Side-chain changes in a minibinder against RecX

The target is the regulatory protein RecX from Gammaproteobacteria, or possibly one domain of it. The site is a largely helical surface of leucines and tyrosines, bordered by polar and charged residues.

Target sequence: MHTPQLTTYEHALLLLNQREHACAEIAVKLKQKGHSEEDIDNTIRQLKELNYLNDERFAEIYVRSKANRSLGPTRIKQELLQKGLSSDIAKNAIEEAEFDWYELAKDAKIRKFGEESTQDYKEKSKQMRHLQYRGFDYEQIQYALSQSDRES

Starting binder, 92 residues: DDDRNIFAVIIRDDDKDDIDAMWERSARRFEKYLRALARIFKRGDFDDDDDDRDDDDDDDDDWKEIAELIRKIAKAIEVMRIAARLLDDADQ

Modelled complex:
């Protein structure tokens, strides 16, 4: 009697049955489970041909998921790069999502600190650091903090 | 032992998947995706508003949704085939 065996392809398919993955995520998980580099490469090629793996689709879903939680584009891009996506795929997914990142920065500021603006330098610096950590850039942060007052 | 049973570790992940649970989850997903397809066809194919914007032929979003459902159905069927093979191997 032998134990049932999953091929590299079948194992990857079971991972994809749980959720979408980036190609590099699948490769890491399969390597951790002892599959050979050759089998992993062949599996990823096959799954890409079937469109069961698609880094562009993964990036699109990821951007929408994170932006809906008020994460900024700089951090989303960094996280996509860490998952092994190319800079071009990450950039395109962020641009094509068509979020208003300035308004998202304002939403993040309001959600954490409330709607009122502050003139206190120390409080303003705290809010800027929080929004920067969330992945918003300087112009987006300035909009979030100062746009509640009419600019002239 | 735990190191020698890589597939048991995978199957016993947080979801506690066994062969029967794997088949049942994929069968439920298959049914869910078929119902979603049926809803697309019901709203557009046979008693539509006769505009170019019908679900069948007007909107690239509808065709993308159909393609995504078909891909998910194919994947669910492949998982059920894996479960069936594992059950058949266990009967050997």
């Amino acid at each position: 009697m032998h134990t049932p065996q999953l091929t590299t392809y079948e194992h990857a398919l079971l991972l994809l049955n749980q959720r979408e993955h980036a190609c590099a995520e699948i490769a890491v998980k399969l390597k951790q489970k002892g599959h050979s580099e050759e089998d992993i490469d062949n599996t990823i090629r096959q799954l890409k041909e079937l469109n069961y793996l698609n880094d562009e689709r993964f990036a699109e879903i990821y951007v929408r998921s994170k932006a809906n939680r008020s994460l900024g584009p700089t951090r989303i891009k960094q996280e996509l790069l860490q998952k092994g996506l190319s800079s071009d795929i990450a950039k395109n997914a962020i641009e094509e999502a068509e979020f208003d990142w300035y308004e998202l920065a304002k939403d993040a500021k309001i959600r954490k600190f409330g709607e009122e603006s502050t003139q206190d330098y120390k409080e303003k610096s705290k809010q800027m650091r929080h929004l920067q950590y969330r992945g918003f850039d300087y112009e987006q942060i300035q909009y979030a903090l100062s746009q509640s007052d009419r600019e002239s | 032992d735990d190191d020698r049973n890589i597939f048991a570790v995978i199957i016993r992940d947080d979801d506690k998947d066994d062969i029967d649970a794997m088949w049942e989850r994929s069968a439920r997903r298959f049914e869910k995706y078929l119902r979603a397809l049926a809803r697309i066809f019901k709203r557009g194919d046979f008693d539509d508003d006769d505009d170019d914007r019908d679900d069948d032929d007007d909107d690239d979003d509808d065709w993308k949704e159909i393609a995504e459902l078909i891909r998910k159905i194919a994947k669910a069927i492949e998982v059920m085939r894996i479960a069936a093979r594992l059950l058949d191997d266990a009967d050997q």

All structures here are predicted, and every outcome is computed from their interfaces rather than measured. Each design changes the reference, the best binder so far, and is compared with it. The starting binder engages the target mainly through its third helix.

The first design changes valine 9 to glutamine, serine 26 to tyrosine, arginine 71 to histidine and isoleucine 82 to tyrosine, and scores far below the reference. No reliable pose emerges. Losing binder Arg71's salt bridge to target Glu20, or Ile82's packing against target Glu10 and Leu14, may contribute.

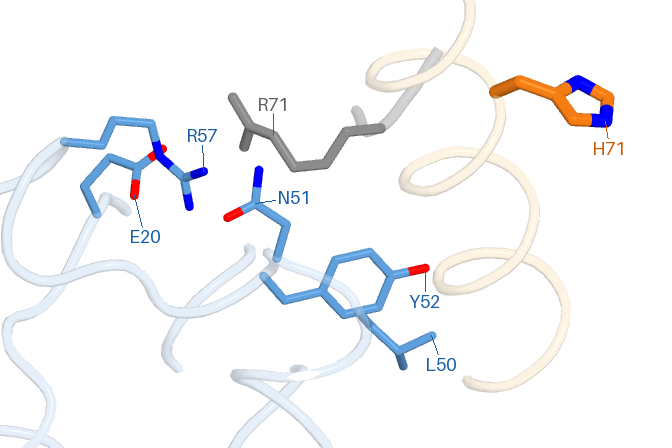
Arginine 71 (gray) to histidine (orange), overlaid on the earlier pose, with target Glu20, Tyr52 and Arg57 (blue). Throughout, dashed lines are the polar contacts of just the one model drawn; only those that persist from model to model count as bonds in the text.

Changing arginine 29 to valine, arginine 71 to alanine and glutamine 92 to glutamate is computed to be unfavorable. The binder's placement becomes uncertain, perhaps because the replaced arginines supply hydrogen bonds to target Asn17 and the salt bridge to target Glu20.

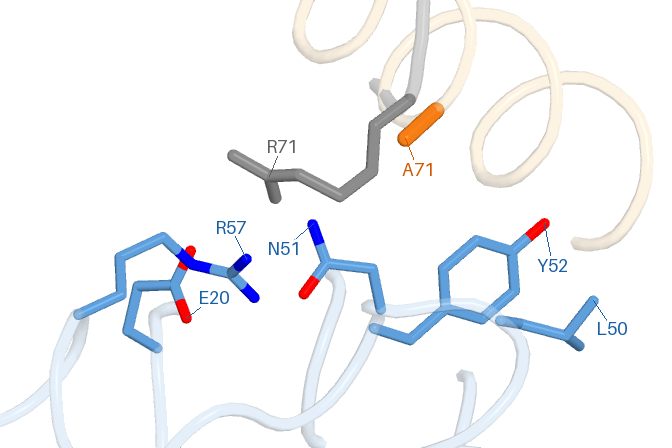
Arginine 71 to alanine, beside target Glu20, Asn51 and Tyr52.

With phenylalanine 7 to threonine, arginine 71 to leucine, alanine 74 to leucine and glutamate 78 to threonine, the modelled interface deteriorates sharply. In the reference, binder positions 71, 74 and 78 all meet target Tyr52, but without a dependable new pose the cause remains open.

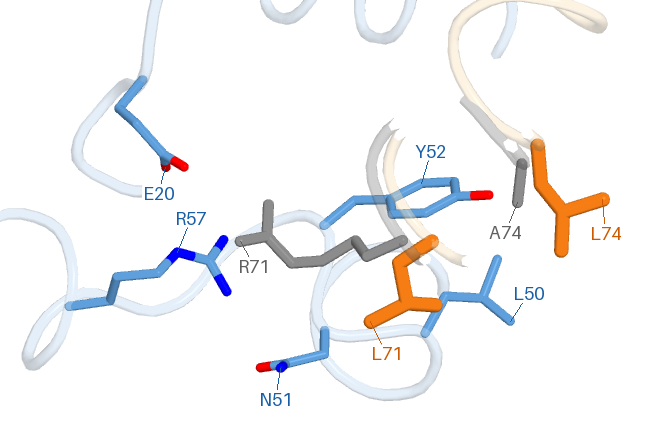
Arginine 71 and alanine 74 to leucine, near target Glu20 and Tyr52.

Glutamate 78 to glutamine scores level with the reference and is not kept. Although the pose shifts, the amide retains hydrogen bonds to target Tyr9 and Tyr52 and contact with Leu13, suggesting that the charge is dispensable.

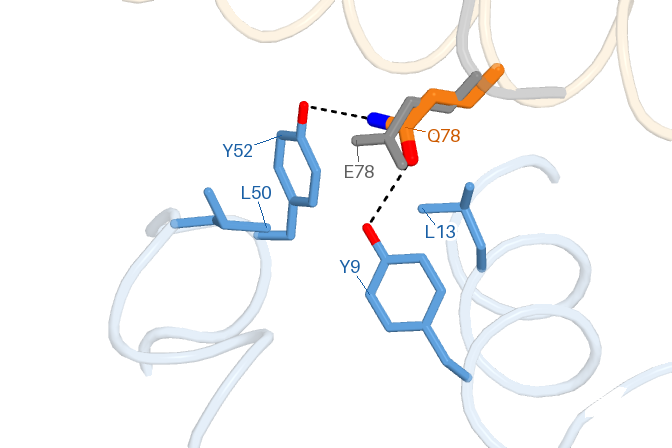
Glutamate 78 to glutamine, with target Tyr9, Leu13 and Tyr52.

Arginine 71 to asparagine, glutamate 78 to arginine and isoleucine 82 to leucine are together computed to be strongly unfavorable. All alter the contact face of the third helix, and no trustworthy pose remains to explain the loss.

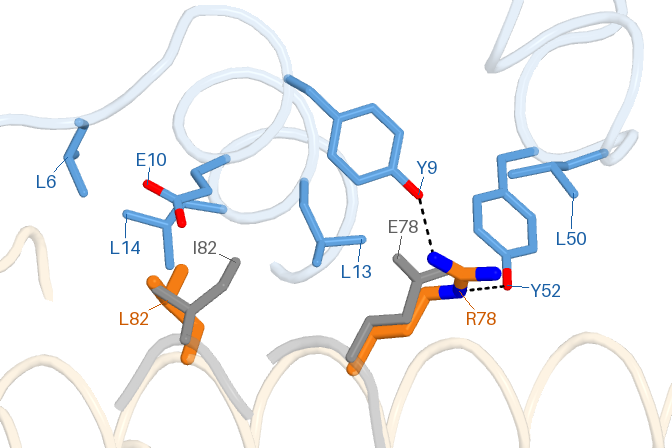
Glutamate 78 to arginine and isoleucine 82 to leucine, near target Tyr9, Glu10 and Leu13.

After isoleucine 10 to histidine, methionine 22 to tyrosine, alanine 74 to valine and glutamate 78 to tyrosine, the modelled interaction gets much weaker. Bulkier side chains at binder positions 74 and 78 might crowd target Tyr52, though the placement is too uncertain to tell.

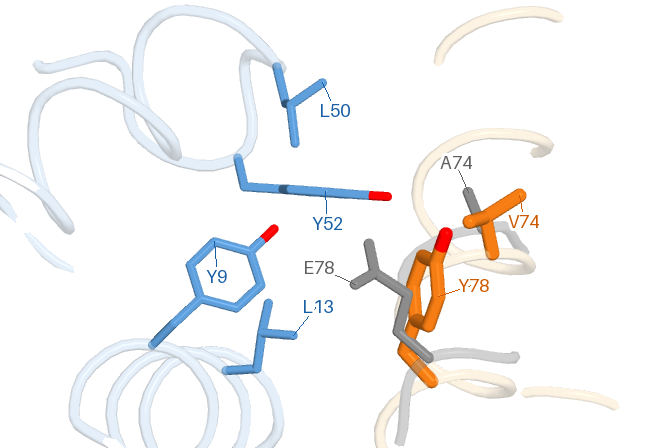
Glutamate 78 to tyrosine and alanine 74 to valine, near target Tyr9 and Tyr52.

The next design changes aspartate 3 to glycine, phenylalanine 7 to threonine, glutamate 68 to serine and lysine 75 to leucine. It scores above the reference and replaces it. Binder Leu75 lies against target Leu16, Asn17 and Tyr52, a partly nonpolar patch that plausibly suits leucine better than lysine. In the shifted pose, binder position 7 leaves target Gln5 and Leu6 and hydrogen-bonds through its backbone to target Thr8, His35 and Asp39. Binder Gly3 and Ser68 make no lasting contact, and no single change can be credited.

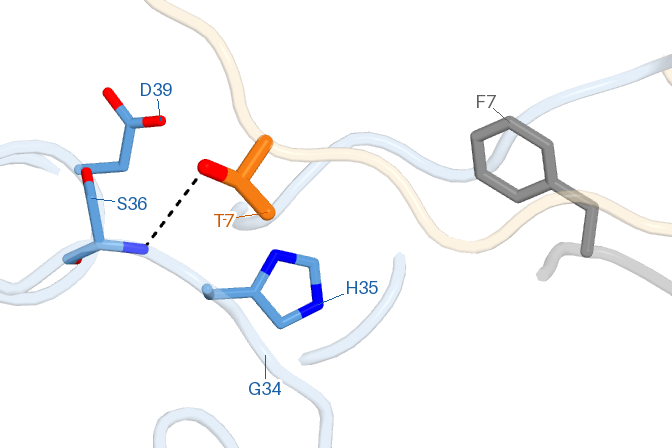
Phenylalanine 7 to threonine, with the old binder overlaid on the new pose, near target His35 and Asp39.

With arginine 29 to proline, leucine 75 to isoleucine and glutamate 78 to aspartate, the modelled interface deteriorates. Binder Ile75 keeps the same partners, but the shorter Asp78 only grazes target Leu13. Binder Pro29 loses light contact with target Asn17 and Gln18 and may distort its own helix.

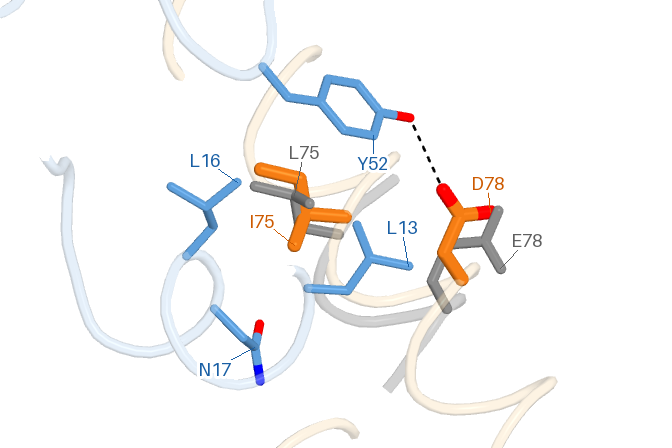
Leucine 75 to isoleucine and glutamate 78 to aspartate, with target Leu13, Leu16 and Tyr52.

Isoleucine 82 to glutamine, alone, scores far below the reference. The isoleucine rests against target Glu10 and Leu13, and with a polar amide there the binder cannot be placed reliably. This nonpolar contact probably anchors the helix.

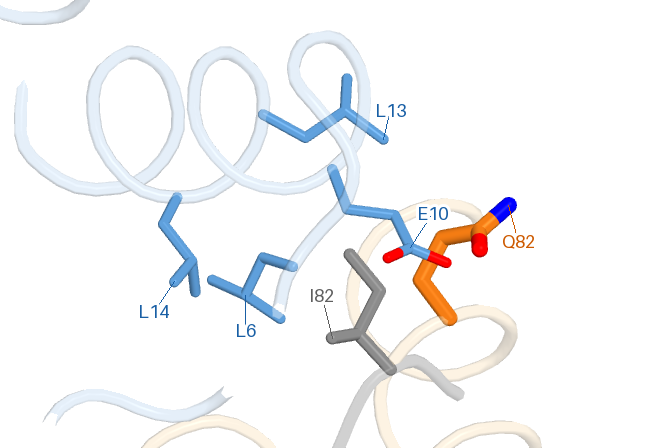
Isoleucine 82 to glutamine, among target Glu10, Leu13 and Leu14.

Alanine 76 to arginine is computed to be favorable and is carried forward. Alanine scarcely reaches target Asn17, whereas the long arginine hydrogen-bonds to its side chain and backbone, which likely explains the gain. The pose shifts, restoring binder Glu78's bond to target Tyr9, while binder Thr7 loses its bonds to target Thr8 and His35.

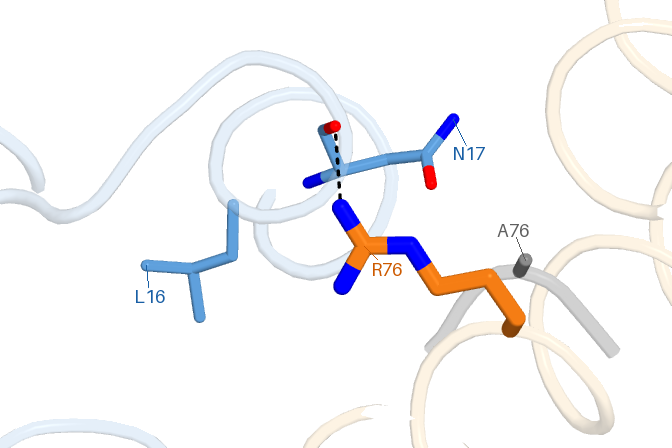
Alanine 76 to arginine, beside target Leu16 and Asn17.

Isoleucine 6 to leucine, isoleucine 10 to valine, glutamate 78 to leucine and aspartate 89 to asparagine leave the modelled interaction about the same, and the reference stands. Of the new residues, only Leu78 steadily contacts the target. It keeps the packing against target Leu13 without bonding to Tyr9 or Tyr52, so those hydrogen bonds appear optional.

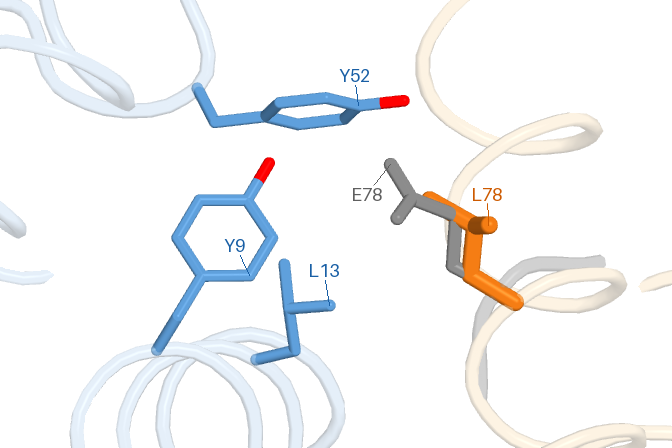
Glutamate 78 to leucine, with target Tyr9, Leu13 and Tyr52.

With threonine 7 to tyrosine, arginine 71 to leucine, arginine 85 to asparagine and aspartate 89 to asparagine, the modelled interaction gets weaker. The salt bridges to target Glu20 and Glu10 disappear, as does binder Arg85's bond to the backbone of target Gln5. New contact between binder Tyr7 and target Leu6 and Lys33 apparently fails to compensate.

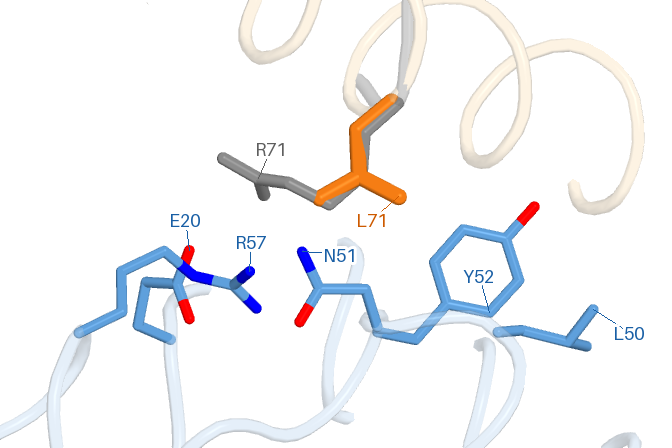
Arginine 71 to leucine, near target Glu20, Asn51 and Tyr52.

A design combining isoleucine 10 to valine, arginine 25 to phenylalanine, serine 26 to threonine and arginine 71 to alanine scores above the reference and takes its place. Binder Phe25 adds packing against target Asn17 and Gln18, Thr26 preserves a hydrogen bond to that asparagine, and Val10 has no steady partner. Binder Ala71 still meets target Asn51 and Tyr52, giving up the salt bridge but also removing a positive charge near target Arg57. The same alanine appears in an earlier unfavorable design, so context seems to matter.

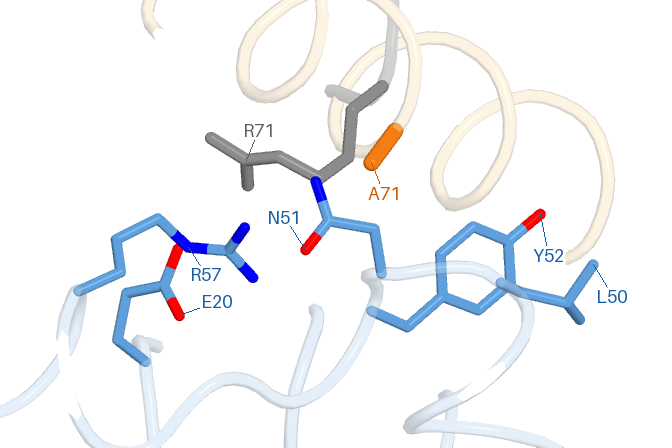
Arginine 71 to alanine, with target Glu20, Tyr52 and Arg57.

Threonine 26 to asparagine, arginine 76 to serine, valine 79 to alanine and aspartate 89 to valine are computed to be highly unfavorable together. Binder Asn26 still bonds to target Asn17, but Ser76 hardly reaches it. Binder Ala79 loses valine's close fit against target Leu13, Leu14 and Asn17. The shorter side chains probably hollow out the center of the interface.

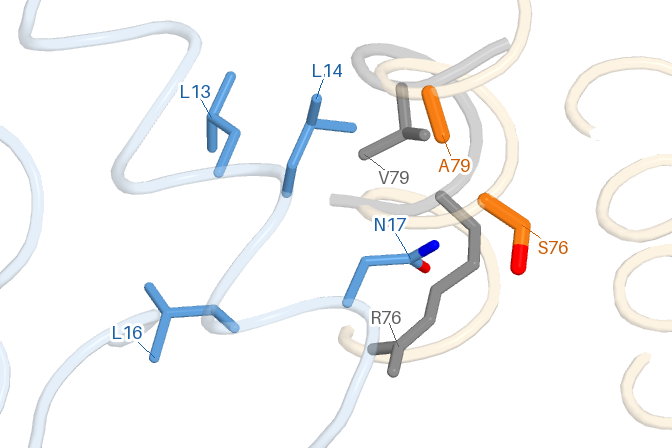
Valine 79 to alanine and arginine 76 to serine, facing target Leu13, Leu14 and Asn17.

Arginine 4 to lysine is computed to be neutral and is not adopted. The pose moves, but neither side chain holds a steady contact with the target.

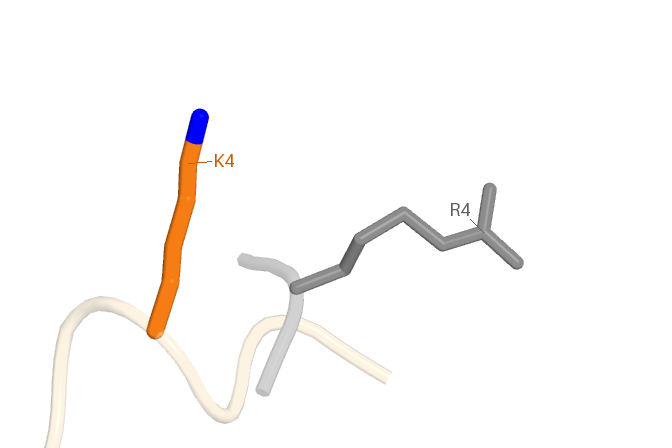
Arginine 4 to lysine, with the old binder overlaid on the new pose and no target residue close enough to draw.

With alanine 8 to lysine, arginine 29 to lysine and isoleucine 82 to serine, the modelled interface deteriorates greatly. Both lysines only brush the target, while serine loses the packing against target Glu10 and Leu13. Given the earlier glutamine result, binder position 82 is the likeliest cause.

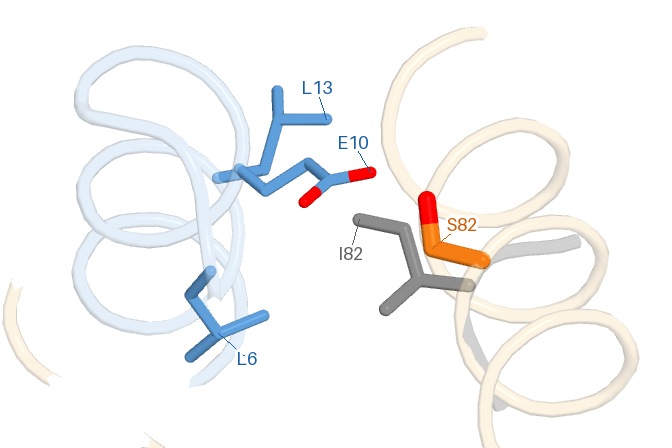
Isoleucine 82 to serine, near target Leu6, Glu10 and Leu13.

After aspartate 14 to proline, lysine 72 to methionine and alanine 83 to leucine, the modelled interface improves, and the changes are kept. Binder Pro14 gains contact with target Pro4, Met72 only skims target Glu20 and Arg57, and Leu83 has no steady target partner. Binder Thr7 now rests against target Leu14 and Leu15, and binder Ile11 against target His11. The gain may come from this broader packing, although no change is tested alone.

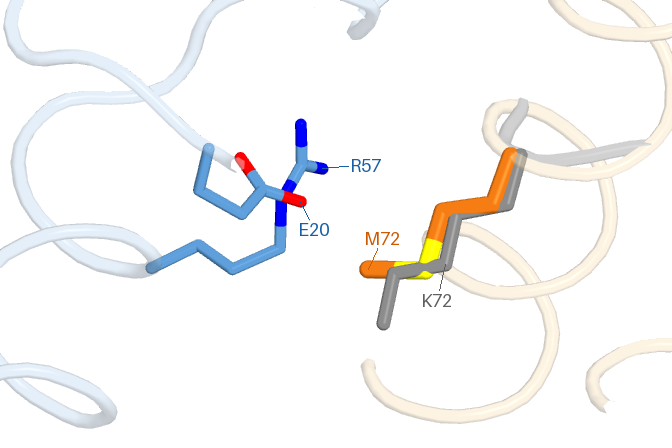
Lysine 72 to methionine, beside target Glu20 and Arg57.

This design is the best overall, scoring far above the start with a confidently predicted interface. It carries Gly3, Thr7, Val10, Pro14, Phe25, Thr26, Ser68, Ala71, Met72, Leu75, Arg76 and Leu83.

Final binder: DDGRNITAVVIRDPDKDDIDAMWEFTARRFEKYLRALARIFKRGDFDDDDDDRDDDDDDDDDWKEIASLIAMIALRIEVMRILARLLDDADQ

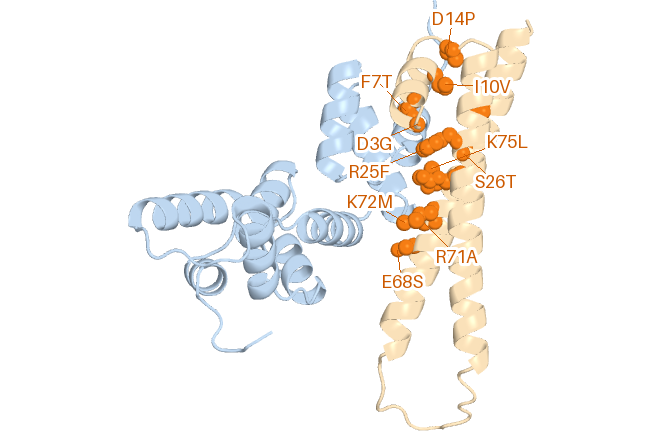
The final complex, with the target pale blue, the binder pale orange and side chains that differ from the start as orange spheres.

The predictions favor a helix that lays nonpolar side chains, binder Leu75, Val79 and Ile82, across target Leu13, Leu14, Leu16 and Tyr52. Around this core they favor long hydrogen-bond donors, with binder Arg76 reaching target Asn17 and binder Arg85 pairing with target Glu10. Binder Thr7, Ile11, Pro14 and Phe25 extend the packing. Single changes support Ile82 and Arg76 directly, while the rest is inferred from contacts and combined changes.

Binder position 78 accepts glutamate, glutamine or leucine, all of which reach target Leu13, and position 71 can be small in a suitable context. The predictions argue against polar residues at 82 and, less directly, against shortening 76, 79 or 85 or placing aspartate, threonine, arginine or tyrosine at 78.